Target, a glycosyltransferase 2-like domain-containing protein from Paenibacillus larvae: MLILTWNSFNHTKKCLEALKSTLPDSMVEVVVFDNGSTYGTVPYLADQSWLVTVFQMYTAGFAEALNWALAYTDPESDVILLHNDILVQQPNWIELLQETAYSSPEAGIVGSRLLGGSETNNQQFTGIYEVKQVALTCSYWKKELLNQIGPLDMESAFYLGDADYCLKAKKAGFKVLYDGRISPVHFRHVPTEDPEL

Starting nanobody, numbered sequentially rather than by an antibody scheme: QVQLVESGGGLVQAGGSLRLSCTASGYINSRTIMAWYRQAPGKERELVAAISYYGRTLYADSVKGRFTISRDNTKNTVSLQMDSLKPEDTAVYYCNAHLPVVRRGEDYDFWGQGTQVTVSS

Modelled complex:
């Protein structure tokens, strides 16, 4: 599992504390990639012995930071991408996403039903669907996808990175699935140095 | 402590090829990313390529399709094959090892001394 963080210490702490209670005893490695935090986030992460923490020396744009973080993943392992402002409290949510990912050999990415934050209640669907795109903020990636199409294109970082990557996956013959059984809560926090999207 | 020794720099004609090599001594583990950075005169140091222990790679857009990073984990060696070289590739190339932090105050970035690459037109 790969978690991206920058500053938002309270969100990171809440995210990780909730996440820890949902982790199976199975082989899930939690990698936290810190994109150059300057506050209490660094000492907090360094004290978490259950994490693998990577500290970036500078603050990068989203696609660069994510691509660095993806370089730590094992090509024999699937990837779960989770943003530090996502709260997941559901039991077995990892296993449910994995089940959906392996329901079809063509499935590449499985997104979730994100609740809260700046998003509206327009995502009323609680089933499983093939879709054009999903938010990557709580998503399951099969290893075949990342191994075949590689990381994000750096140019898409400032516009629609999620949509661009989902399109790239579909052009390579992968399906993008939405699993509405998984309902993480997205806390909106706008950093003062938020890049224009 | 990690020590990094680069080799393979030099002068080459545009369109030519060079192979850089870097050998790490000291503590390297399966969580260490090895990378090449470059710095041209009057410019900031920039990433060229990175490779994980597991062989996942990252390239700067300016070198994609021309440069290939590879890693030998048994020798703690990272290599950069540079093909179709351009005058704008002229820089000092630095080897880097980036380790995850386990304790506060530990160093997590280690650098070689650099090797000069010069591409003539």
């Amino acid at each position: 599992m790969l978690i991206l963080t920058w500053n938002s210490f309270n969100h990171t702490k809440k995210c990780l504390e909730a996440l820890k209670s949902t982790l199976p005893d199975s082989m899930v490695e939690v990698v936290v990639f810190d994109n150059g935090s300057t506050y209490g986030t660094v000492p907090y992460l360094a004290d978490q012995s259950w994490l693998v923490t990577v500290f970036q020396m500078y603050t990068a744009g989203f696609a660069e930071a994510l691509n660095w973080a993806l370089a730590y993943t094992d090509p024999e392992s699937d990837v779960i991408l989770l943003h530090n402002d996502i709260l997941v409290q559901q039991p077995n949510w990892i296993e449910l996403l994995q089940e959906t990912a392996y329901s079809s050999p063509e499935a590449g990415i499985v997104g979730s039903r994100l609740l809260g934050g700046s998003e509206t209640n327009n995502q009323q669907f609680t089933g499983i669907y093939e879709v054009k795109q999903v938010a990557l903020t709580c998503s399951y990636w099969k290893k075949e996808l990342l191994n075949q199409i590689g990381p994000l294109d750096m140019e898409s970082a400032f516009y629609l990175g999620d949509a661009d990557y989902c399109l790239k996956a579909k052009k390579a013959g992968f399906k993008v699935l939405y699993d509405g059984r998984i309902s993480p809560v997205h806390f909106r926090h706008v950093p003062t140095e938020d890049p224009e999207l | 402590q990690v020590q990094l020794v680069e080799s393979g720099g030099g002068l080459v004609q545009a369109g030519g090829s060079l192979r850089l090599s870097c050998t790490a001594s000291g503590y390297i583990n399966s969580r260490t990313i090895m990378a090449w950075y470059r710095q041209a005169p009057g410019k900031e140091r920039e990433l060229v390529a990175a490779i994980s222990y597991y062989g996942r790679t990252l390239y700067a857009d300016s070198v994609k399709g021309r440069f290939t990073i590879s890693r030998d984990n048994t020798k703690n060696t990272v290599s950069l094959q540079m093909d179709s070289l351009k005058p704008e590739d002229t820089a000092v190339y630095y080897c880097n090892a980036h380790l995850p932090v386990v304790r506060r105050g530990e160093d997590y970035d280690f650098w070689g001394q650099g090797t000069q690459v010069t591409v003539s037109s």

The site spanned the target's V52–Q56 strand, the helix carrying W68, A71 and Y72, and nearby loops. Binder I33, L47, A50 and L58 gathered around W68, CDR2 reached toward target P75 and N147, and CDR3 ran along the strand. All structures and binding effects here, however plausible, are predictions and were not measured.

Round 1 modeled R56→Y/L58→F/D109→N, which appeared to leave binding about the same. Binder R56 in CDR2 had hydrogen-bonded to target T73 and N147, whereas tyrosine only rested on A71. F58 kept target W68 and traded N67 for E64, and N109 eased away from M57. Gains and losses may have cancelled, and the starting design stayed.

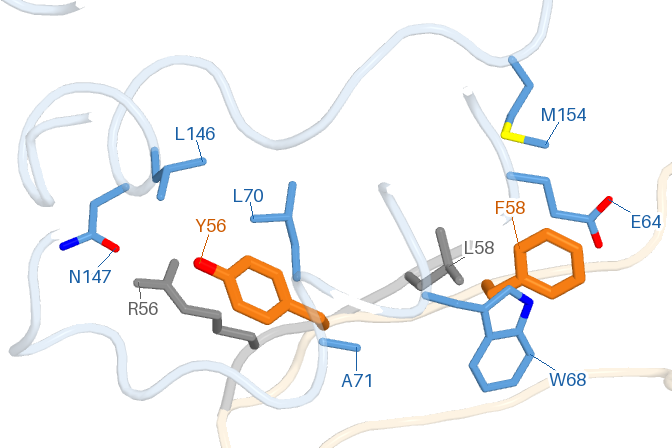
R56→Y and L58→F near target W68, A71 and N147, with old side chains gray, new ones orange and target residues blue. These views use one predicted model apiece and draw its polar contacts as dashes; the text counts only contacts that most of the models share.

In round 2, Y54→R/Y108→H was predicted to weaken binding. The binder's tyrosines had lain against target D74 and P75 (Y54) and F55 (Y108). Their broad rings may have suited those surfaces better, but the variant had no reliable pose to examine.

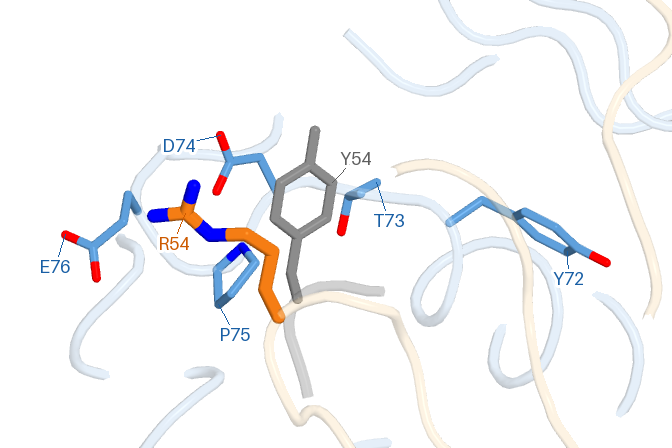
Y54→R beside target D74 and P75.

In round 3, R31→F/A35→L/D109→W shifted predicted binding unfavorably. Phenylalanine could not keep binder R31's salt bridge to target E29. Bulk was also added at A35, which had no steady contact, and at D109, beside target M57. The pose became uncertain, leaving the cause open.

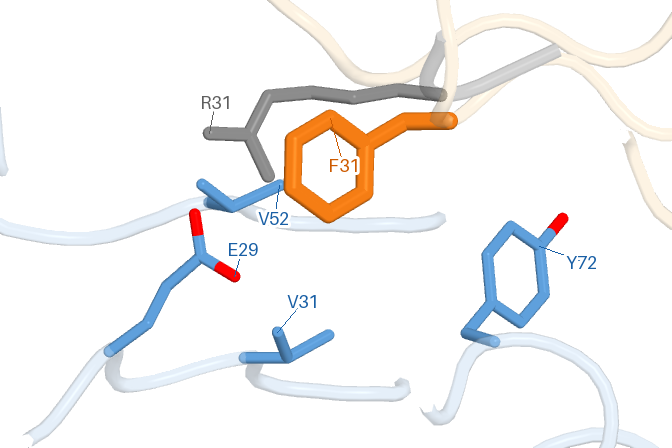
R31→F near target E29 and V52.

In silico, round 4's P100→H/V101→I lowered affinity. In CDR3, P100 had sat on target V52 and V54, while V101 paired with the T53 backbone and touched F55. Larger side chains might have crowded this close approach, though no dependable complex emerged.

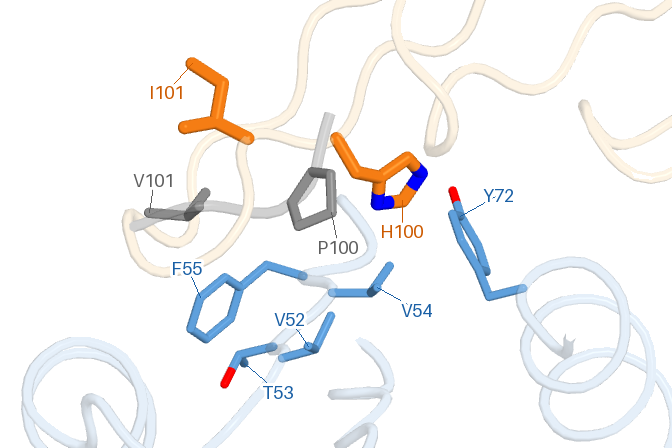
P100→H and V101→I along target V52–F55.

Per the run, I33→V/P100→A in round 5 appeared to boost predicted binding. Binder V33 kept all of isoleucine's partners, target W68, A71 and Y72, while A100 only grazed the strand and Y72. Smaller side chains perhaps let the loops settle, although the contacts showed no clear gain. This became the best design so far.

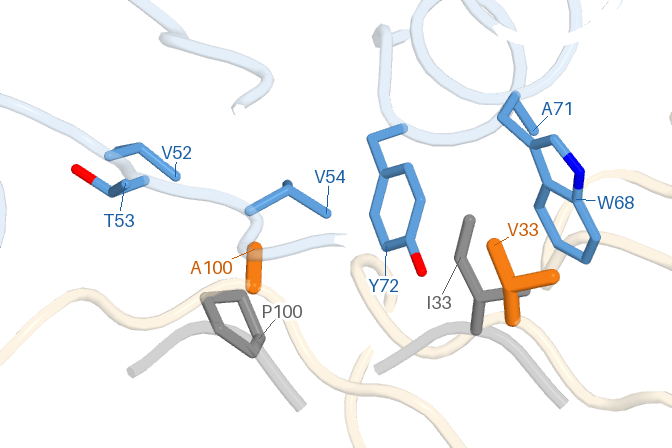
I33→V and P100→A near target V52, V54, W68 and Y72.

Round 6 modeled S52→D/Y54→D/D109→N, which appeared to impair binding severely and left the pose unresolved. Binder S52 had touched target A71, Y54 had covered D74 and P75, and D109 had met M57. Two new carboxylates near a methyl group and an acidic loop plausibly brought desolvation costs and repulsion.

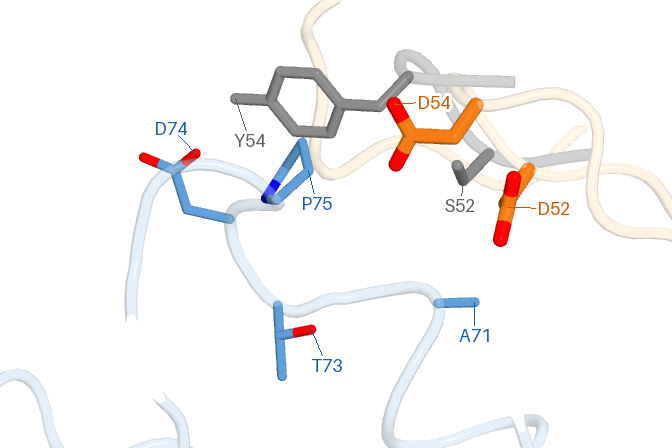
S52→D and Y54→D near target A71, D74 and P75.

In round 7, R31→H/S52→G/H98→L was predicted to strengthen binding greatly. Binder H31 replaced the salt bridge to target E29 with a hydrogen bond and stayed on V52, while G52 barely reached A71. L98 gave up histidine's hydrogen bond to the target F55 backbone but nestled against V54, Q56 and W68, and binder A35 also gained W68. Better nonpolar packing was a plausible cause, though no mutation was isolated. All three were carried forward.

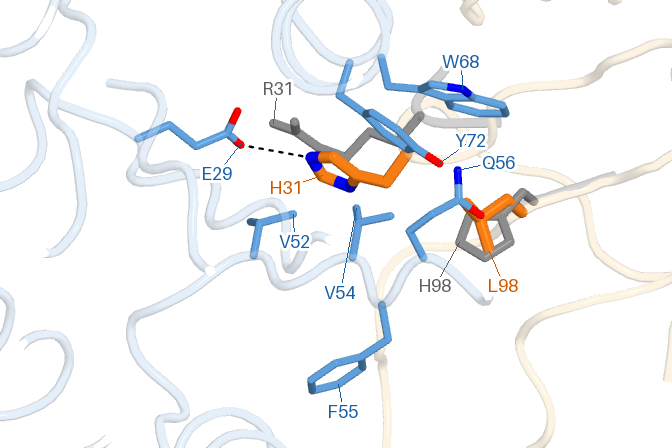
R31→H and H98→L with target E29, V54, Q56 and W68.

In round 8, G52→W/L58→R, placed in the best design so far, shifted predicted binding very unfavorably. Binder W52 reached target W68, A71 and Y72, and R58 formed a salt bridge with E64. However, binder V33 lost target A71, A35 lost W68, and Y37 lost target Y58. The bulkier residues seemed to displace existing packing.

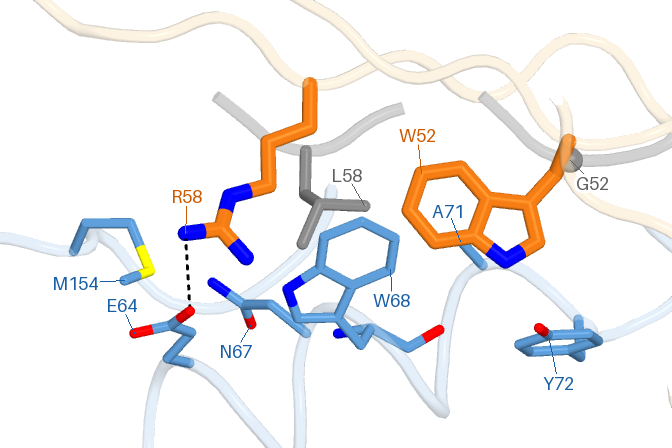
G52→W and L58→R near target E64, W68, A71 and Y72.

In silico, round 9's G52→S/R56→H lowered affinity sharply, with no trustworthy pose. Serine restored the binder's original residue beside target A71. Histidine was probably too short to bridge target T73 and N147 as arginine had.

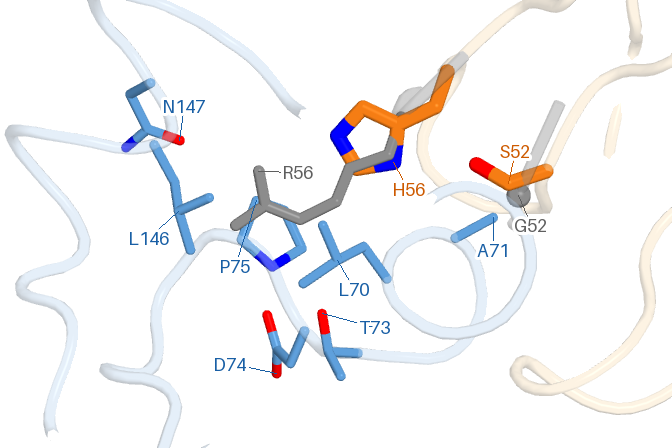
G52→S and R56→H near target A71, T73 and N147.

Per the run, L58→T/Y108→L in round 10 appeared to compromise predicted binding badly. Binder L58 had packed against target N67 and W68, and Y108 against F55. Both replacements offered less surface to those aromatic rings, a possible reason the complex could not be placed reliably.

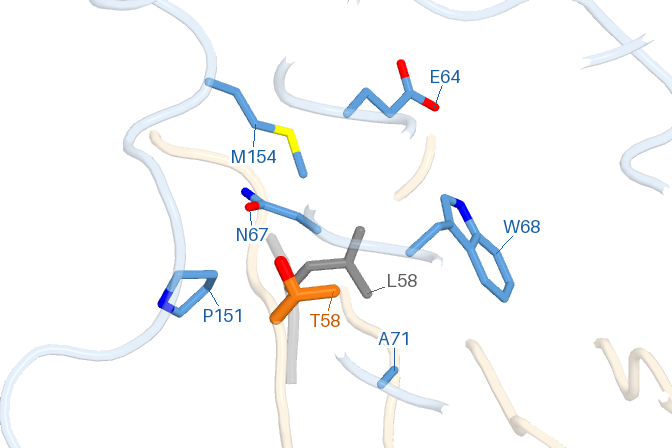
L58→T beside target N67 and W68.

Round 11 modeled R56→L/Y108→L, which appeared to impair binding severely. Leucine could supply neither binder R56's side-chain hydrogen bonds to target T73 and N147 nor Y108's ring against F55. With the pose in doubt, the two effects could not be separated.

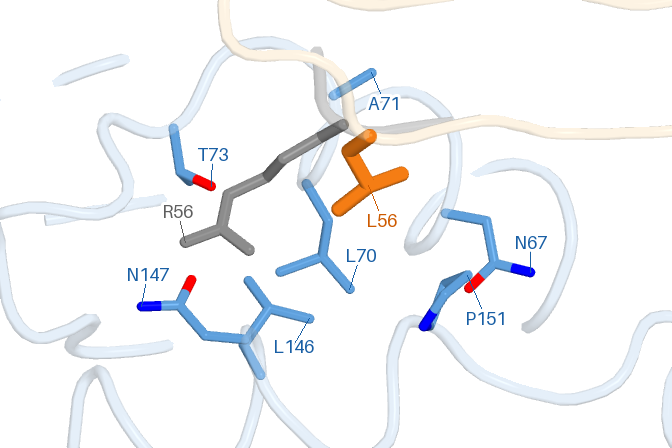
R56→L near target T73, L146 and N147.

In round 12, L58→Q/R104→Y was predicted to weaken binding greatly. Glutamine put a polar amide where leucine had covered target W68, and tyrosine removed the charge that CDR3 had paired with target D47. Either could have mattered, and no convincing pose was found.

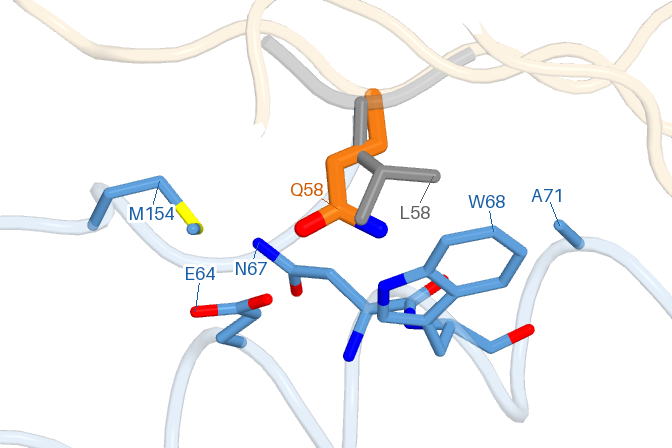
L58→Q near target N67 and W68.

In round 13, V33→I/Y59→D/Y108→F shifted predicted binding unfavorably. Binder I33 lacked valine's contact with target A71, A35 lost W68, and L98 lost its backbone hydrogen bond to Y72. Binder position 59 still only brushed target M154, while F108 kept F55 and added M57. Together with round 5, this suggested, without isolating it, that valine fitted better at 33.

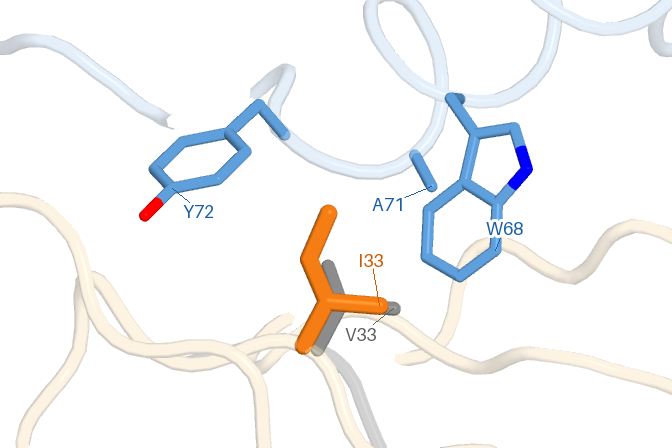
V33→I against target W68, A71 and Y72.

In silico, round 14's Y54→R/R104→P lowered affinity sharply. Binder R54 gained a salt bridge to target D74 but left P75, and P104 abandoned A46 and D47. Binder R56 also slipped from target N147 toward L70. The new ion pair apparently did not repay these losses.

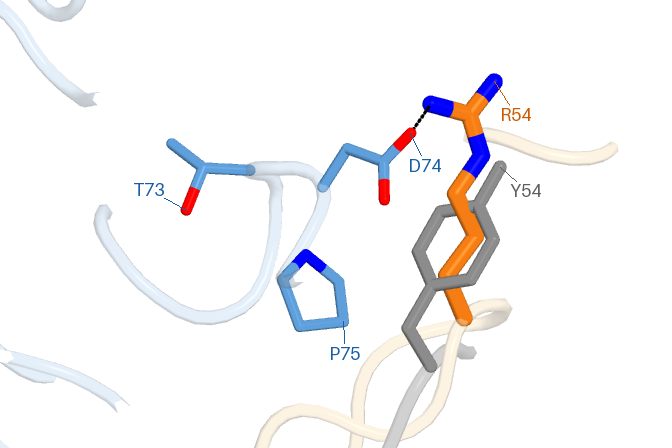
Y54→R beside target D74 and P75.

Per the run, H31→R/L98→P in round 15 appeared to compromise predicted binding badly. Binder R31 regained the salt bridge to target E29 but left V52, and P98 held none of leucine's contacts. Binder L58 came off target W68 and V101 off F55, while D61 neared the like-charged target D153. Proline, lacking a backbone NH, may have distorted the base of CDR3.

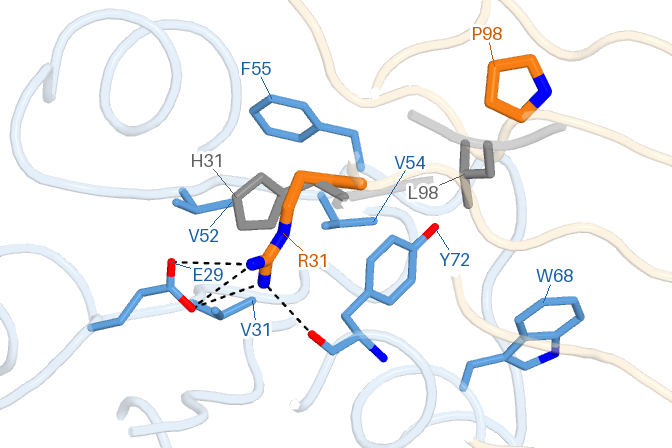
H31→R and L98→P near target E29, V54, W68 and Y72.

Round 16 modeled R56→Q/L98→F/A100→V, which appeared to impair binding severely. Glutamine shortened the binder's reach toward target T73 and N147, while the other two mutations added bulk facing W68 and the V52–V54 stretch. Crowding was conceivable, but the pose was too uncertain to tell.

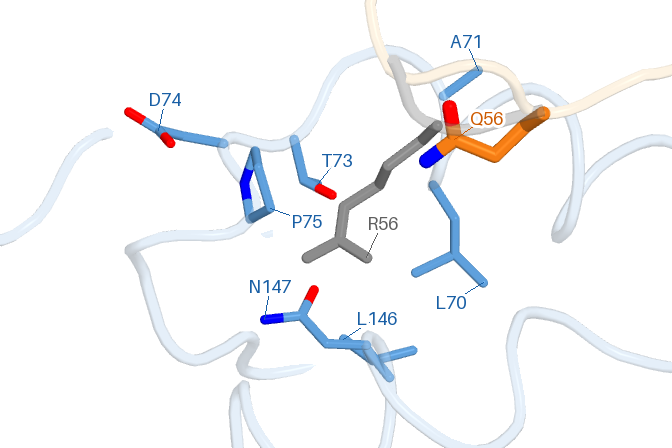
R56→Q near target T73, P75 and N147.

In round 17, N96→S/A100→W/V101→P was predicted to weaken binding greatly, and no firm pose resulted. Binder N96 had only skimmed target W68. Tryptophan probably lacked room against the strand, and proline could have disrupted binder V101's backbone pairing with target T53.

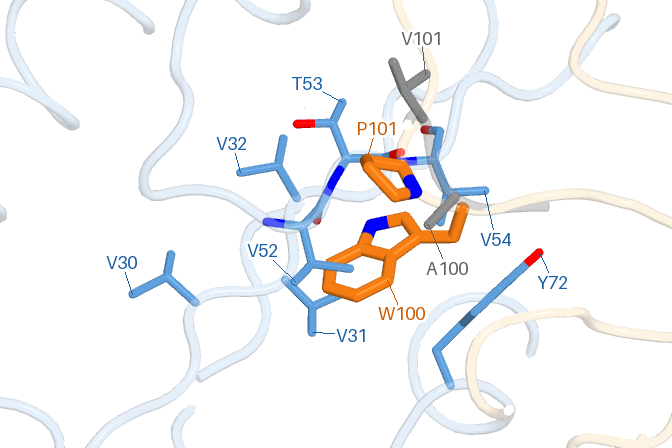
A100→W and V101→P, laid onto the earlier design's pose, near target V52, T53 and V54.

In round 18, L58→F/D109→N shifted predicted binding favorably, and both were kept. Binder F58 retained target N67 and W68 and extended to A71, P151 and M154, although A50 lost W68 and N109 barely met M57. The wider ring seemed the likelier contributor. The same pair had accompanied R56→Y in round 1, where losing arginine, or the different background, may have hidden a benefit.

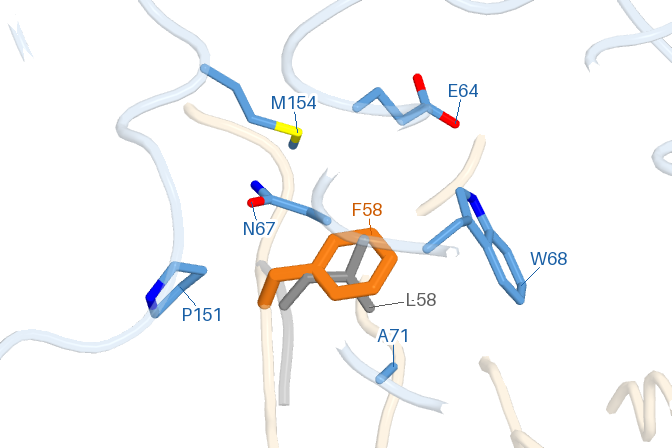
L58→F among target N67, W68, A71, P151 and M154.

The best design overall combined rounds 5, 7 and 18, with a confidently modeled interface and far better predicted binding than the start: QVQLVESGGGLVQAGGSLRLSCTASGYINSHTVMAWYRQAPGKERELVAAIGYYGRTFYADSVKGRFTISRDNTKNTVSLQMDSLKPEDTAVYYCNALLAVVRRGEDYNFWGQGTQVTVSS

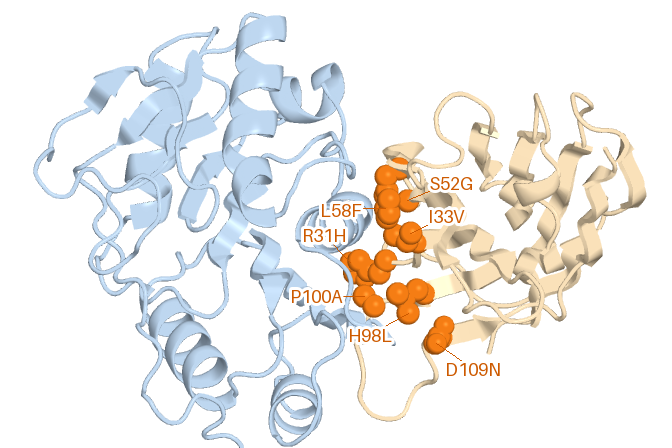
The whole final complex, target pale blue and binder pale orange, with side chains that differ from the start as orange spheres.

For this target, the predictions favored well-fitted nonpolar packing around W68, A71 and Y72: valine at binder 33, leucine at 98 and phenylalanine at 58, with small residues at 35, 52 and 100. Around that core, they favored binder R56 bridging target T73 and N147, H31 hydrogen-bonding to E29, R104 pairing with D47, and V101 pairing with the T53 backbone. Aromatic rings at binder 54 and 108 covered target P75 and F55.

Because mutations always came in groups, the cautions were inferences. The predictions argued against bulk at binder 52 or 100, prolines at 98, 101 or 104, polar residues at 58, acids facing target D74, replacing R56, and giving up packing for a new salt bridge.